Researcher: The target is a bacterial Activator of Hsp90 ATPase homologue 1/2-like C-terminal domain-containing protein: MTNTLLFDFTVDKSAKTVFVKREFDAELSLVWDAFTKQEILDQWWAPKPYVSKTKVMNFEVGGRRFYAMVSPEGQERWSLQKYTSISPKINFKMTNAFADKDENPELPGSDWELNFSEQDGVTKVSITIYNESFERMEKLLDGFKQGFTLTLKNLEDLLTQMSQDNSERIC

The starting design is an 84-residue minibinder: VKEVIKEVATRYAQRLFKEGKFDEEGLAKALEEVKKEVFERAKNSGLSDEELDKLIRKYFYLVLMFMFFGYPGPSSERIDKLVN

Predicted structure:
Amino acid sequence: MTNTLLFDFTVDKSAKTVFVKREFDAELSLVWDAFTKQEILDQWWAPKPYVSKTKVMNFEVGGRRFYAMVSPEGQERWSLQKYTSISPKINFKMTNAFADKDENPELPGSDWELNFSEQDGVTKVSITIYNESFERMEKLLDGFKQGFTLTLKNLEDLLTQMSQDNSERIC
Amino acid sequence: VKEVIKEVATRYAQRLFKEGKFDEEGLAKALEEVKKEVFERAKNSGLSDEELDKLIRKYFYLVLMFMFFGYPGPSSERIDKLVN
Repeated sequence: MTNTLLFDFTVDKSAKTVFVKREFDAELSLVWDAFTKQEILDQWWAPKPYVSKTKVMNFEVGGRRFYAMVSPEGQERWSLQKYTSISPKINFKMTNAFADKDENPELPGSDWELNFSEQDGVTKVSITIYNESFERMEKLLDGFKQGFTLTLKNLEDLLTQMSQDNSERIC
Repeated sequence: VKEVIKEVATRYAQRLFKEGKFDEEGLAKALEEVKKEVFERAKNSGLSDEELDKLIRKYFYLVLMFMFFGYPGPSSERIDKLVN
């Protein structure tokens, strides 16, 4: 089977904006949950071999996700996401920044808008990342592209596994 | 021994990013090659094999983590601090 799902990574340098679009062969409700529930996020939200370990998550306007990217040897790099807008199963917005262990953000960060849509059982996630600093965005761009591409592949693999697990459970 | 580890780990980690694409499948082999070279070049480290192995893994994964964030190789002092 050679079905190629959309993956598009583009940059508007004058607007300091990164656009990421990725299709997943999964229903919208499941993909939404994968982006909004701690127990699912921690299974995919880091490039291998690193894992996400969420310490706090309140998915509500004014809430936050405070998590670390953890190496196989236990070394931690913390991040803080703060939710500013939520329209269930349609979109959400958040600020995103690296942080220290006491939740102090390392600014400047970025602002993320994530949009979800579905057609014929395929969910499209469109992510717009607004950066406060061109210099920071440009400096991090290549690493982010590679790391986030791998991270979204983890999600693709996880969604496939969850579909197979449901089939086995029904059988 | 730290300087040998950092130099070797950086070289093999950089190879994983060929043509702007991360070679996820080559990661385990790269780590094994780092271990081989470090063990050969740092025989008189004063560390047990287990201690040296763990130190190699710590440095390798920190170097790789910093590469994912787009920085040129992290400063030697910052990596040393994060390992301790």

How does it sit?

Modeller: Every structure and outcome here is computed, not measured. Binder helix 3 supplies most contacts: R57 pairs with target E73, while Y61, L64, M65 and F68 gather around target Y50. From helix 2, E24 and L27 meet target K48 and P49, and from helix 1, F17 rests against target Q146.

Researcher: Call the best design so far the parent. Does K58Y with G70T compromise recognition of the target?

Modeller: Yes, predicted recognition is severely compromised, and no reliable pose emerges. In the parent, K58 on helix 3 lies against target E73 and Q75, and loop residue G70 grazes target K139 and G143. Losing the positive charge or crowding the loop could be responsible.

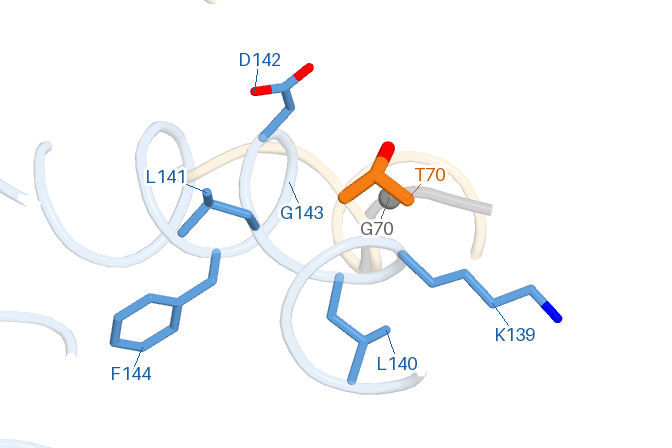
G70T overlaid on the parent's pose near target K139 and G143, with the old side chain gray, the new orange and target residues blue. The close-ups each come from a single predicted structure, whose polar contacts are dashed; the text goes by what most predictions agree on, which may be fewer bonds.

Researcher: State how K58R, F69L and G70Q alter the interaction.

Modeller: The predicted interaction is greatly diminished, leaving the binder's placement uncertain. Arginine keeps the charge at 58, and leucine shrinks a helix 3 side chain that met target M69. Both candidates replace G70, which casts suspicion on that change without isolating it.

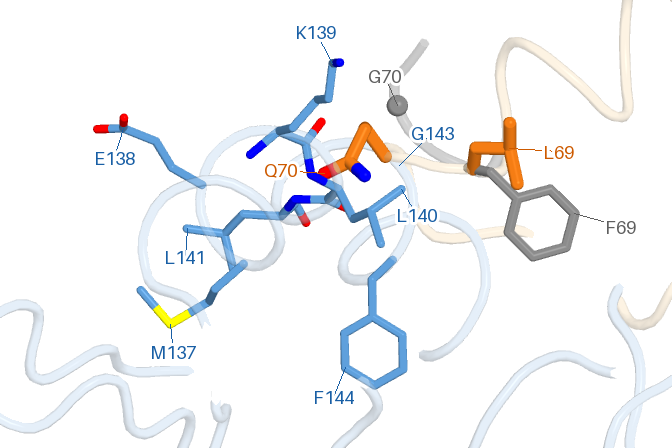
F69L and G70Q overlaid on the parent's pose near target K139, L140 and F144.

Researcher: Explain what R57E does to binding.

Modeller: It impairs predicted binding, with no dependable pose. Binder R57 formed a salt bridge with target E73, so glutamate probably turns attraction into repulsion.

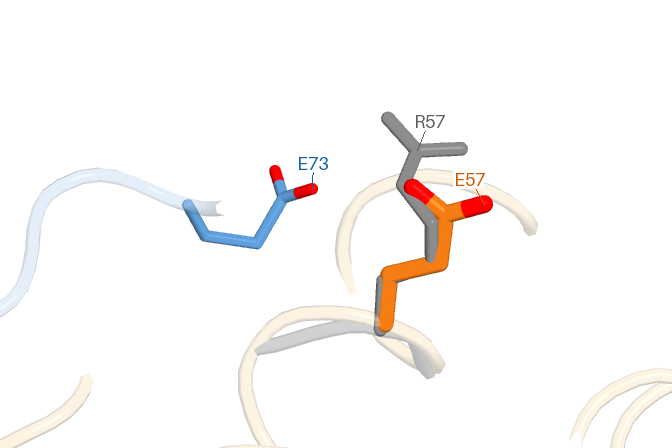
R57E overlaid on the parent's pose beside target E73.

Researcher: Do G20V, E24D and M65L leave the target bound more firmly?

Modeller: No, about as firmly in the prediction, so the parent stays. Loop position 20 still only skims target Q146, and the shorter D24 loses the salt bridge to target K48. L65 keeps methionine's contacts with target Y50 and R77 and adds target M69. Elsewhere, binder F66 meets target R77 and binder R78 pairs with target E106. Gains and losses may cancel.

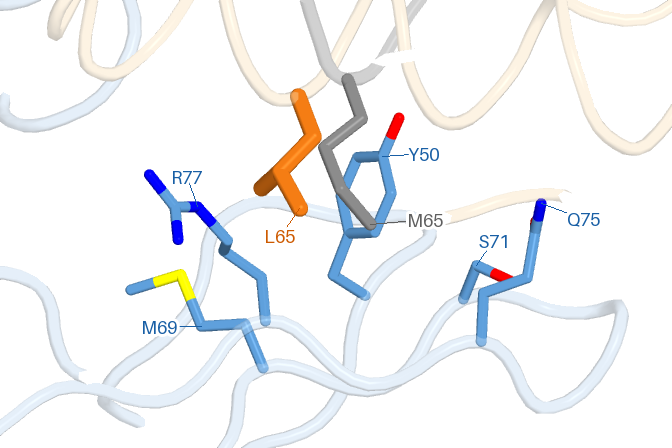
M65L with target Y50, M69 and R77.

Researcher: Do G20L, E24Q and Y61I compromise recognition?

Modeller: Yes, predicted recognition falls sharply, and the binder has no settled position. Q24 gives up the charge that paired with target K48. I61 removes a ring that lay against target P49, P72 and E73. Since the previous candidate tolerated other changes at 20 and 24, Y61I is the likelier cause.

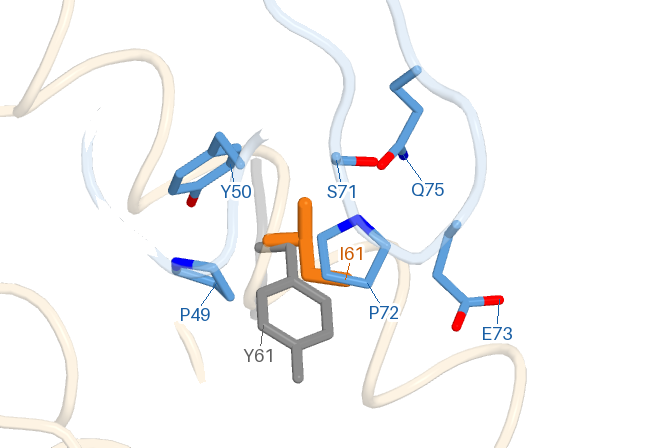
Y61I overlaid on the parent's pose near target P49, Y50 and P72.

Researcher: How does Y61R alone alter the interaction?

Modeller: The modelled interaction is greatly diminished, again without a trustworthy pose. Aromatic rings stack well against prolines, and apparently neither branched isoleucine nor charged arginine can replace tyrosine against target P49 and P72.

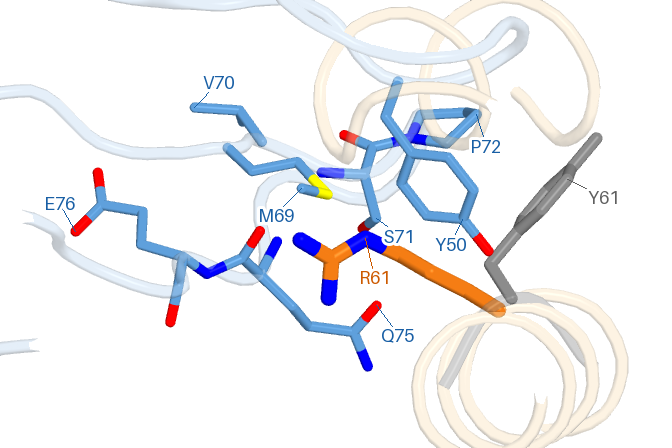
Y61R overlaid on the parent's pose near target Y50, P72 and Q75.

Researcher: Explain what F68L with F69Q does to binding.

Modeller: It greatly enhances predicted binding, and this candidate becomes the parent. On helix 3, F68 contacted target P47, Y50, F144, G147 and L150, whereas L68 keeps only Y50. Q69 retains target M69 and adds target F98, which binder Y71 also reaches. Shedding two bulky rings may let the helix settle better, though neither change can be credited alone. Binder F66 and R78 also engage target R77 and E106, as they did earlier without a net gain.

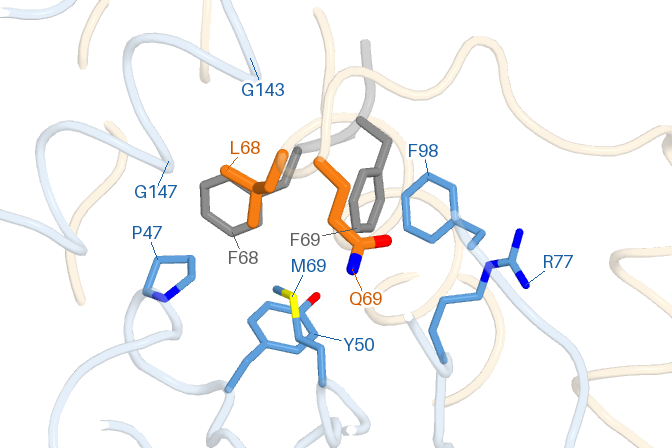
F68L and F69Q with target Y50, M69 and F98.

Researcher: Is the target bound more firmly with L64G?

Modeller: Yes, it is predicted to be, and the change is carried forward. L64 on helix 3 leaned on target Y50, which glycine hardly reaches. Binder D23 replaces F22 against target L150, binder M65 gains target V70, and binder Y71 loses target F98. Glycine usually destabilizes helices, so extra room around target Y50 may outweigh that cost.

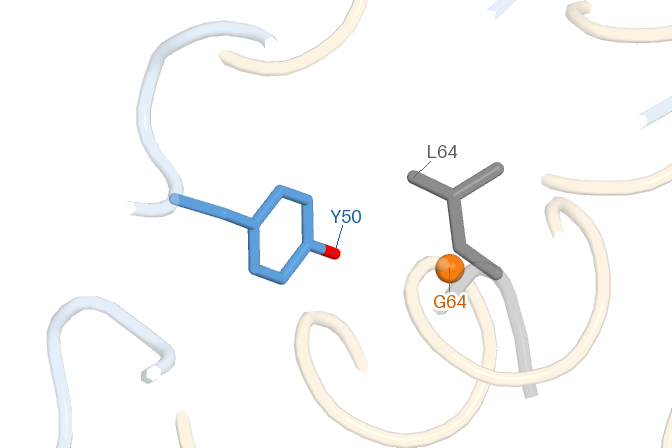
L64G beside target Y50.

Researcher: Does F17A with Y71P compromise recognition?

Modeller: Yes, predicted recognition is compromised. Binder F17 covered target D142, G143 and Q146, and alanine keeps only the backbone hydrogen bond to Q146. Loop residue P71 reaches target N131 and M137, where tyrosine had no stable partner, and binder K21 and F22 gain backbone bonds to target Q146. These additions seemingly cannot offset the missing rings or proline's rigidity.

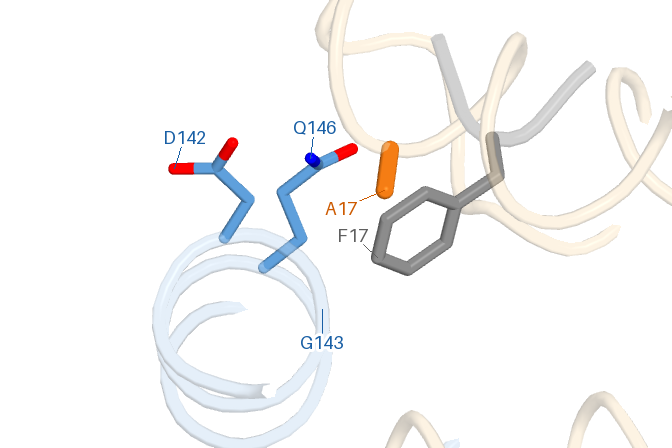
F17A with target D142, G143 and Q146.

Researcher: State how L62E and Q69E alter the interaction.

Modeller: The computed interaction is diminished. On helix 3, E62 trades packing against target Q75 for a hydrogen bond. E69 swaps glutamine's hydrogen bond to target R77 for a salt bridge, still lying against target F98. Stripping water from two new charges may cost more than those bonds repay.

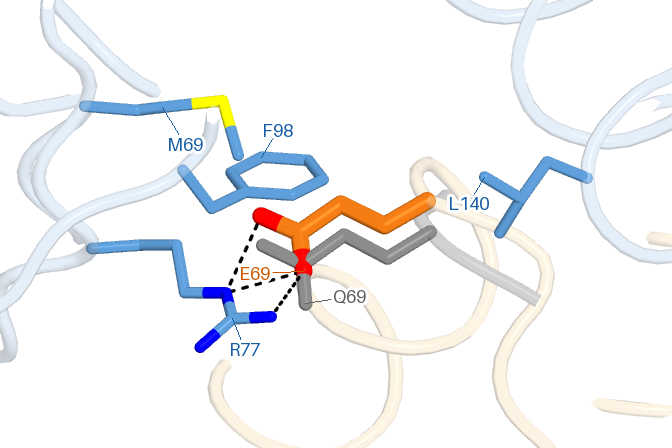
Q69E with target M69, R77 and F98.

Researcher: What do F22L, D23N and F66L do to binding?

Modeller: They enhance predicted binding, and all three enter the parent. The loop contacts hardly change: L22 still brushes target Q146 and L150, and N23 still rests on L150. On helix 3, L66 largely withdraws from target R77. The benefit may be indirect, since binder L27 gains target Y50 and binder L68 gains target Q146 and G147, although binder L62 and M65 lose some packing.

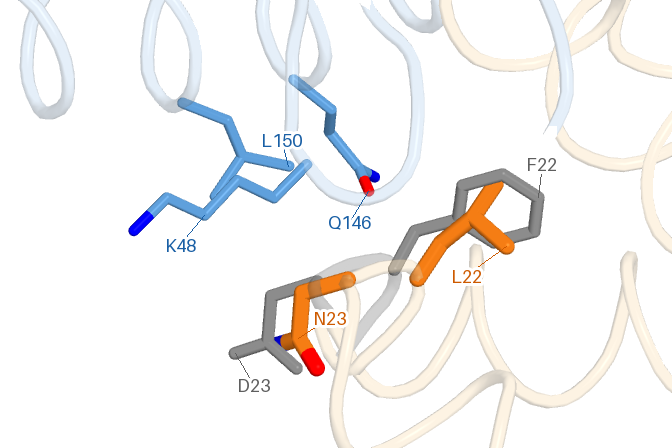
D23N and F22L with target K48, Q146 and L150.

Researcher: I'm curious whether N23Y holds the target more firmly than the parent does.

Modeller: No, the expected hold is about the same, so N23 stays. Either residue rests on target L150, and the larger ring appears to add nothing.

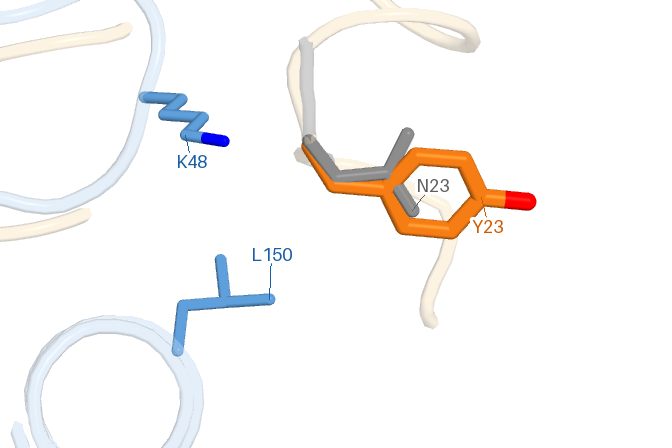
N23Y with target K48 and L150.

Researcher: Do R57D, G70F and R78W compromise recognition?

Modeller: Yes, modelled recognition is badly compromised, with no convincing pose. D57 puts an acid where arginine paired with target E73, echoing R57E. F70 adds bulk close to target K139, L140, G143 and F144. W78, on helix 4, cannot form a salt bridge with target E106. Any of them could contribute.

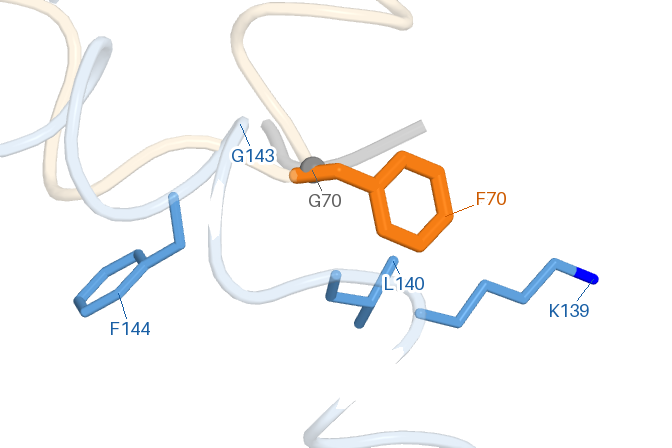
G70F overlaid on the parent's pose near target K139, L140, G143 and F144.

Researcher: How do L22V and E24Y alter the interaction?

Modeller: The predicted interaction is diminished. V22 skims target Q146 and L150 as leucine did, and Y24 meets target K48 and P49 as glutamate did. Binder K58 loses its packing against target Q75, but the contacts offer no clear explanation.

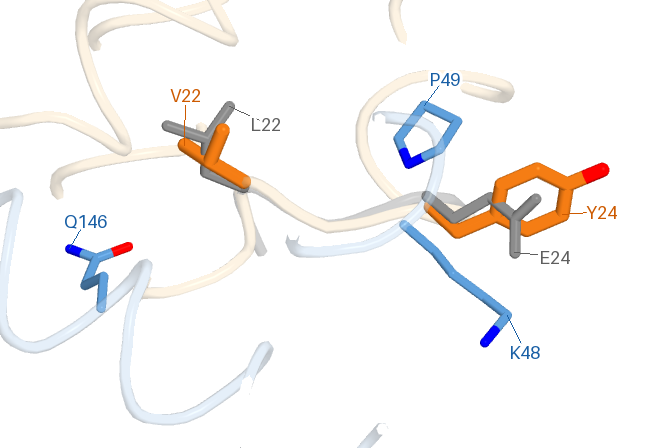
E24Y and L22V with target K48, P49 and Q146.

Researcher: Explain what K58L with L66Y does to binding.

Modeller: It impairs predicted binding. L58 keeps lysine's contacts with target E73 and Q75 but lacks its charge. Y66 presses against target R77, which leucine only grazed, while binder Q69 and Y71 lose their hydrogen bonds to that arginine and binder V83 loses its bond to target Q75. The ring may disrupt this polar network.

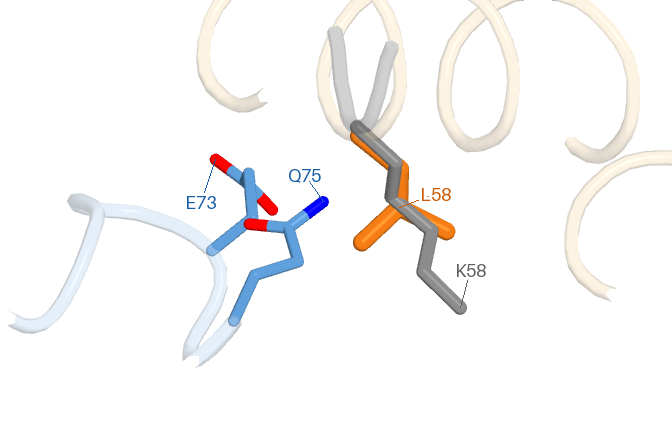
K58L with target E73 and Q75.

Researcher: Do N23S, L68I and R78D leave the target bound more firmly?

Modeller: No, less firmly, by prediction. S23 loosens the contact with target L150. I68 keeps target P47 and Y50 but loses Q146, G147 and L150, perhaps because it branches nearer the backbone. D78 removes a like charge near target R77 but forfeits the salt bridge to target E106. The three effects cannot be separated.

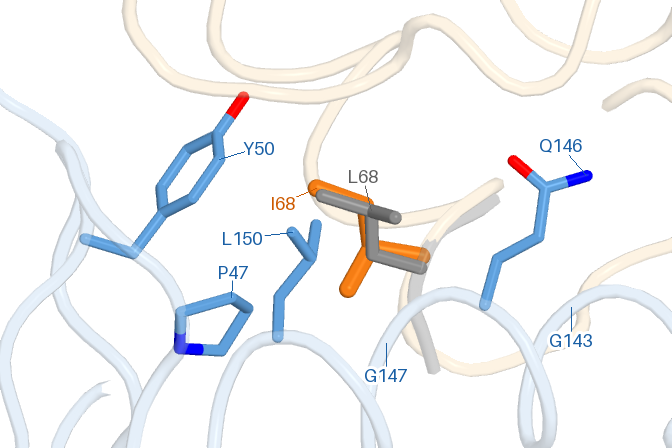
L68I with target P47, Y50, Q146, G147 and L150.

Researcher: Which design ranks best overall?

Modeller: The one carrying F22L, D23N, L64G, F66L, F68L and F69Q. Its interface is confidently modelled, and it is predicted to bind far better than the start. Its sequence is: VKEVIKEVATRYAQRLFKEGKLNEEGLAKALEEVKKEVFERAKNSGLSDEELDKLIRKYFYLVGMLMLQGYPGPSSERIDKLVN

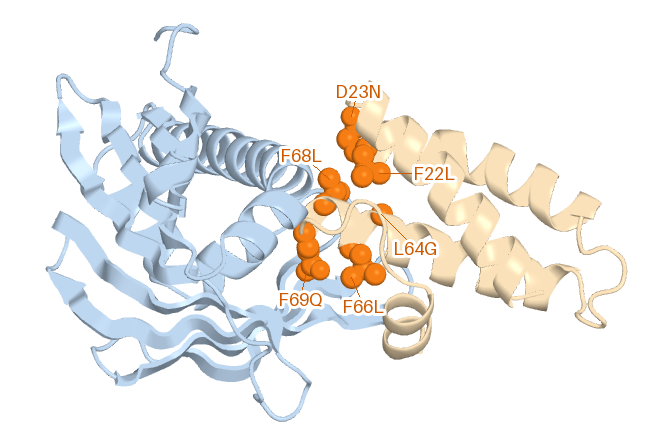
The final complex, with the target pale blue, the binder pale orange and side chains that differ from the start as orange spheres.

Researcher: What does this target want from a binder?

Modeller: The predictions favor nonpolar packing around target P49 and Y50, supplied by binder L27, M65, L68 and the aromatic Y61, with binder F17 covering the target helix at Q146. They favor positive side chains at binder 57, and probably 58, beside target E73, and probably arginine at 78 for target E106. Neutral Q69 and Y71 on the binder offer hydrogen bonds to target R77.

They also favor a leaner helix 3: glycine at 64 and, judging from grouped changes, leucines at 66 and 68. They argue against an acid at 57 or losing the ring at 61. Less certainly, because other changes came along, they disfavor replacing binder G70 or placing acids at 62 and 69.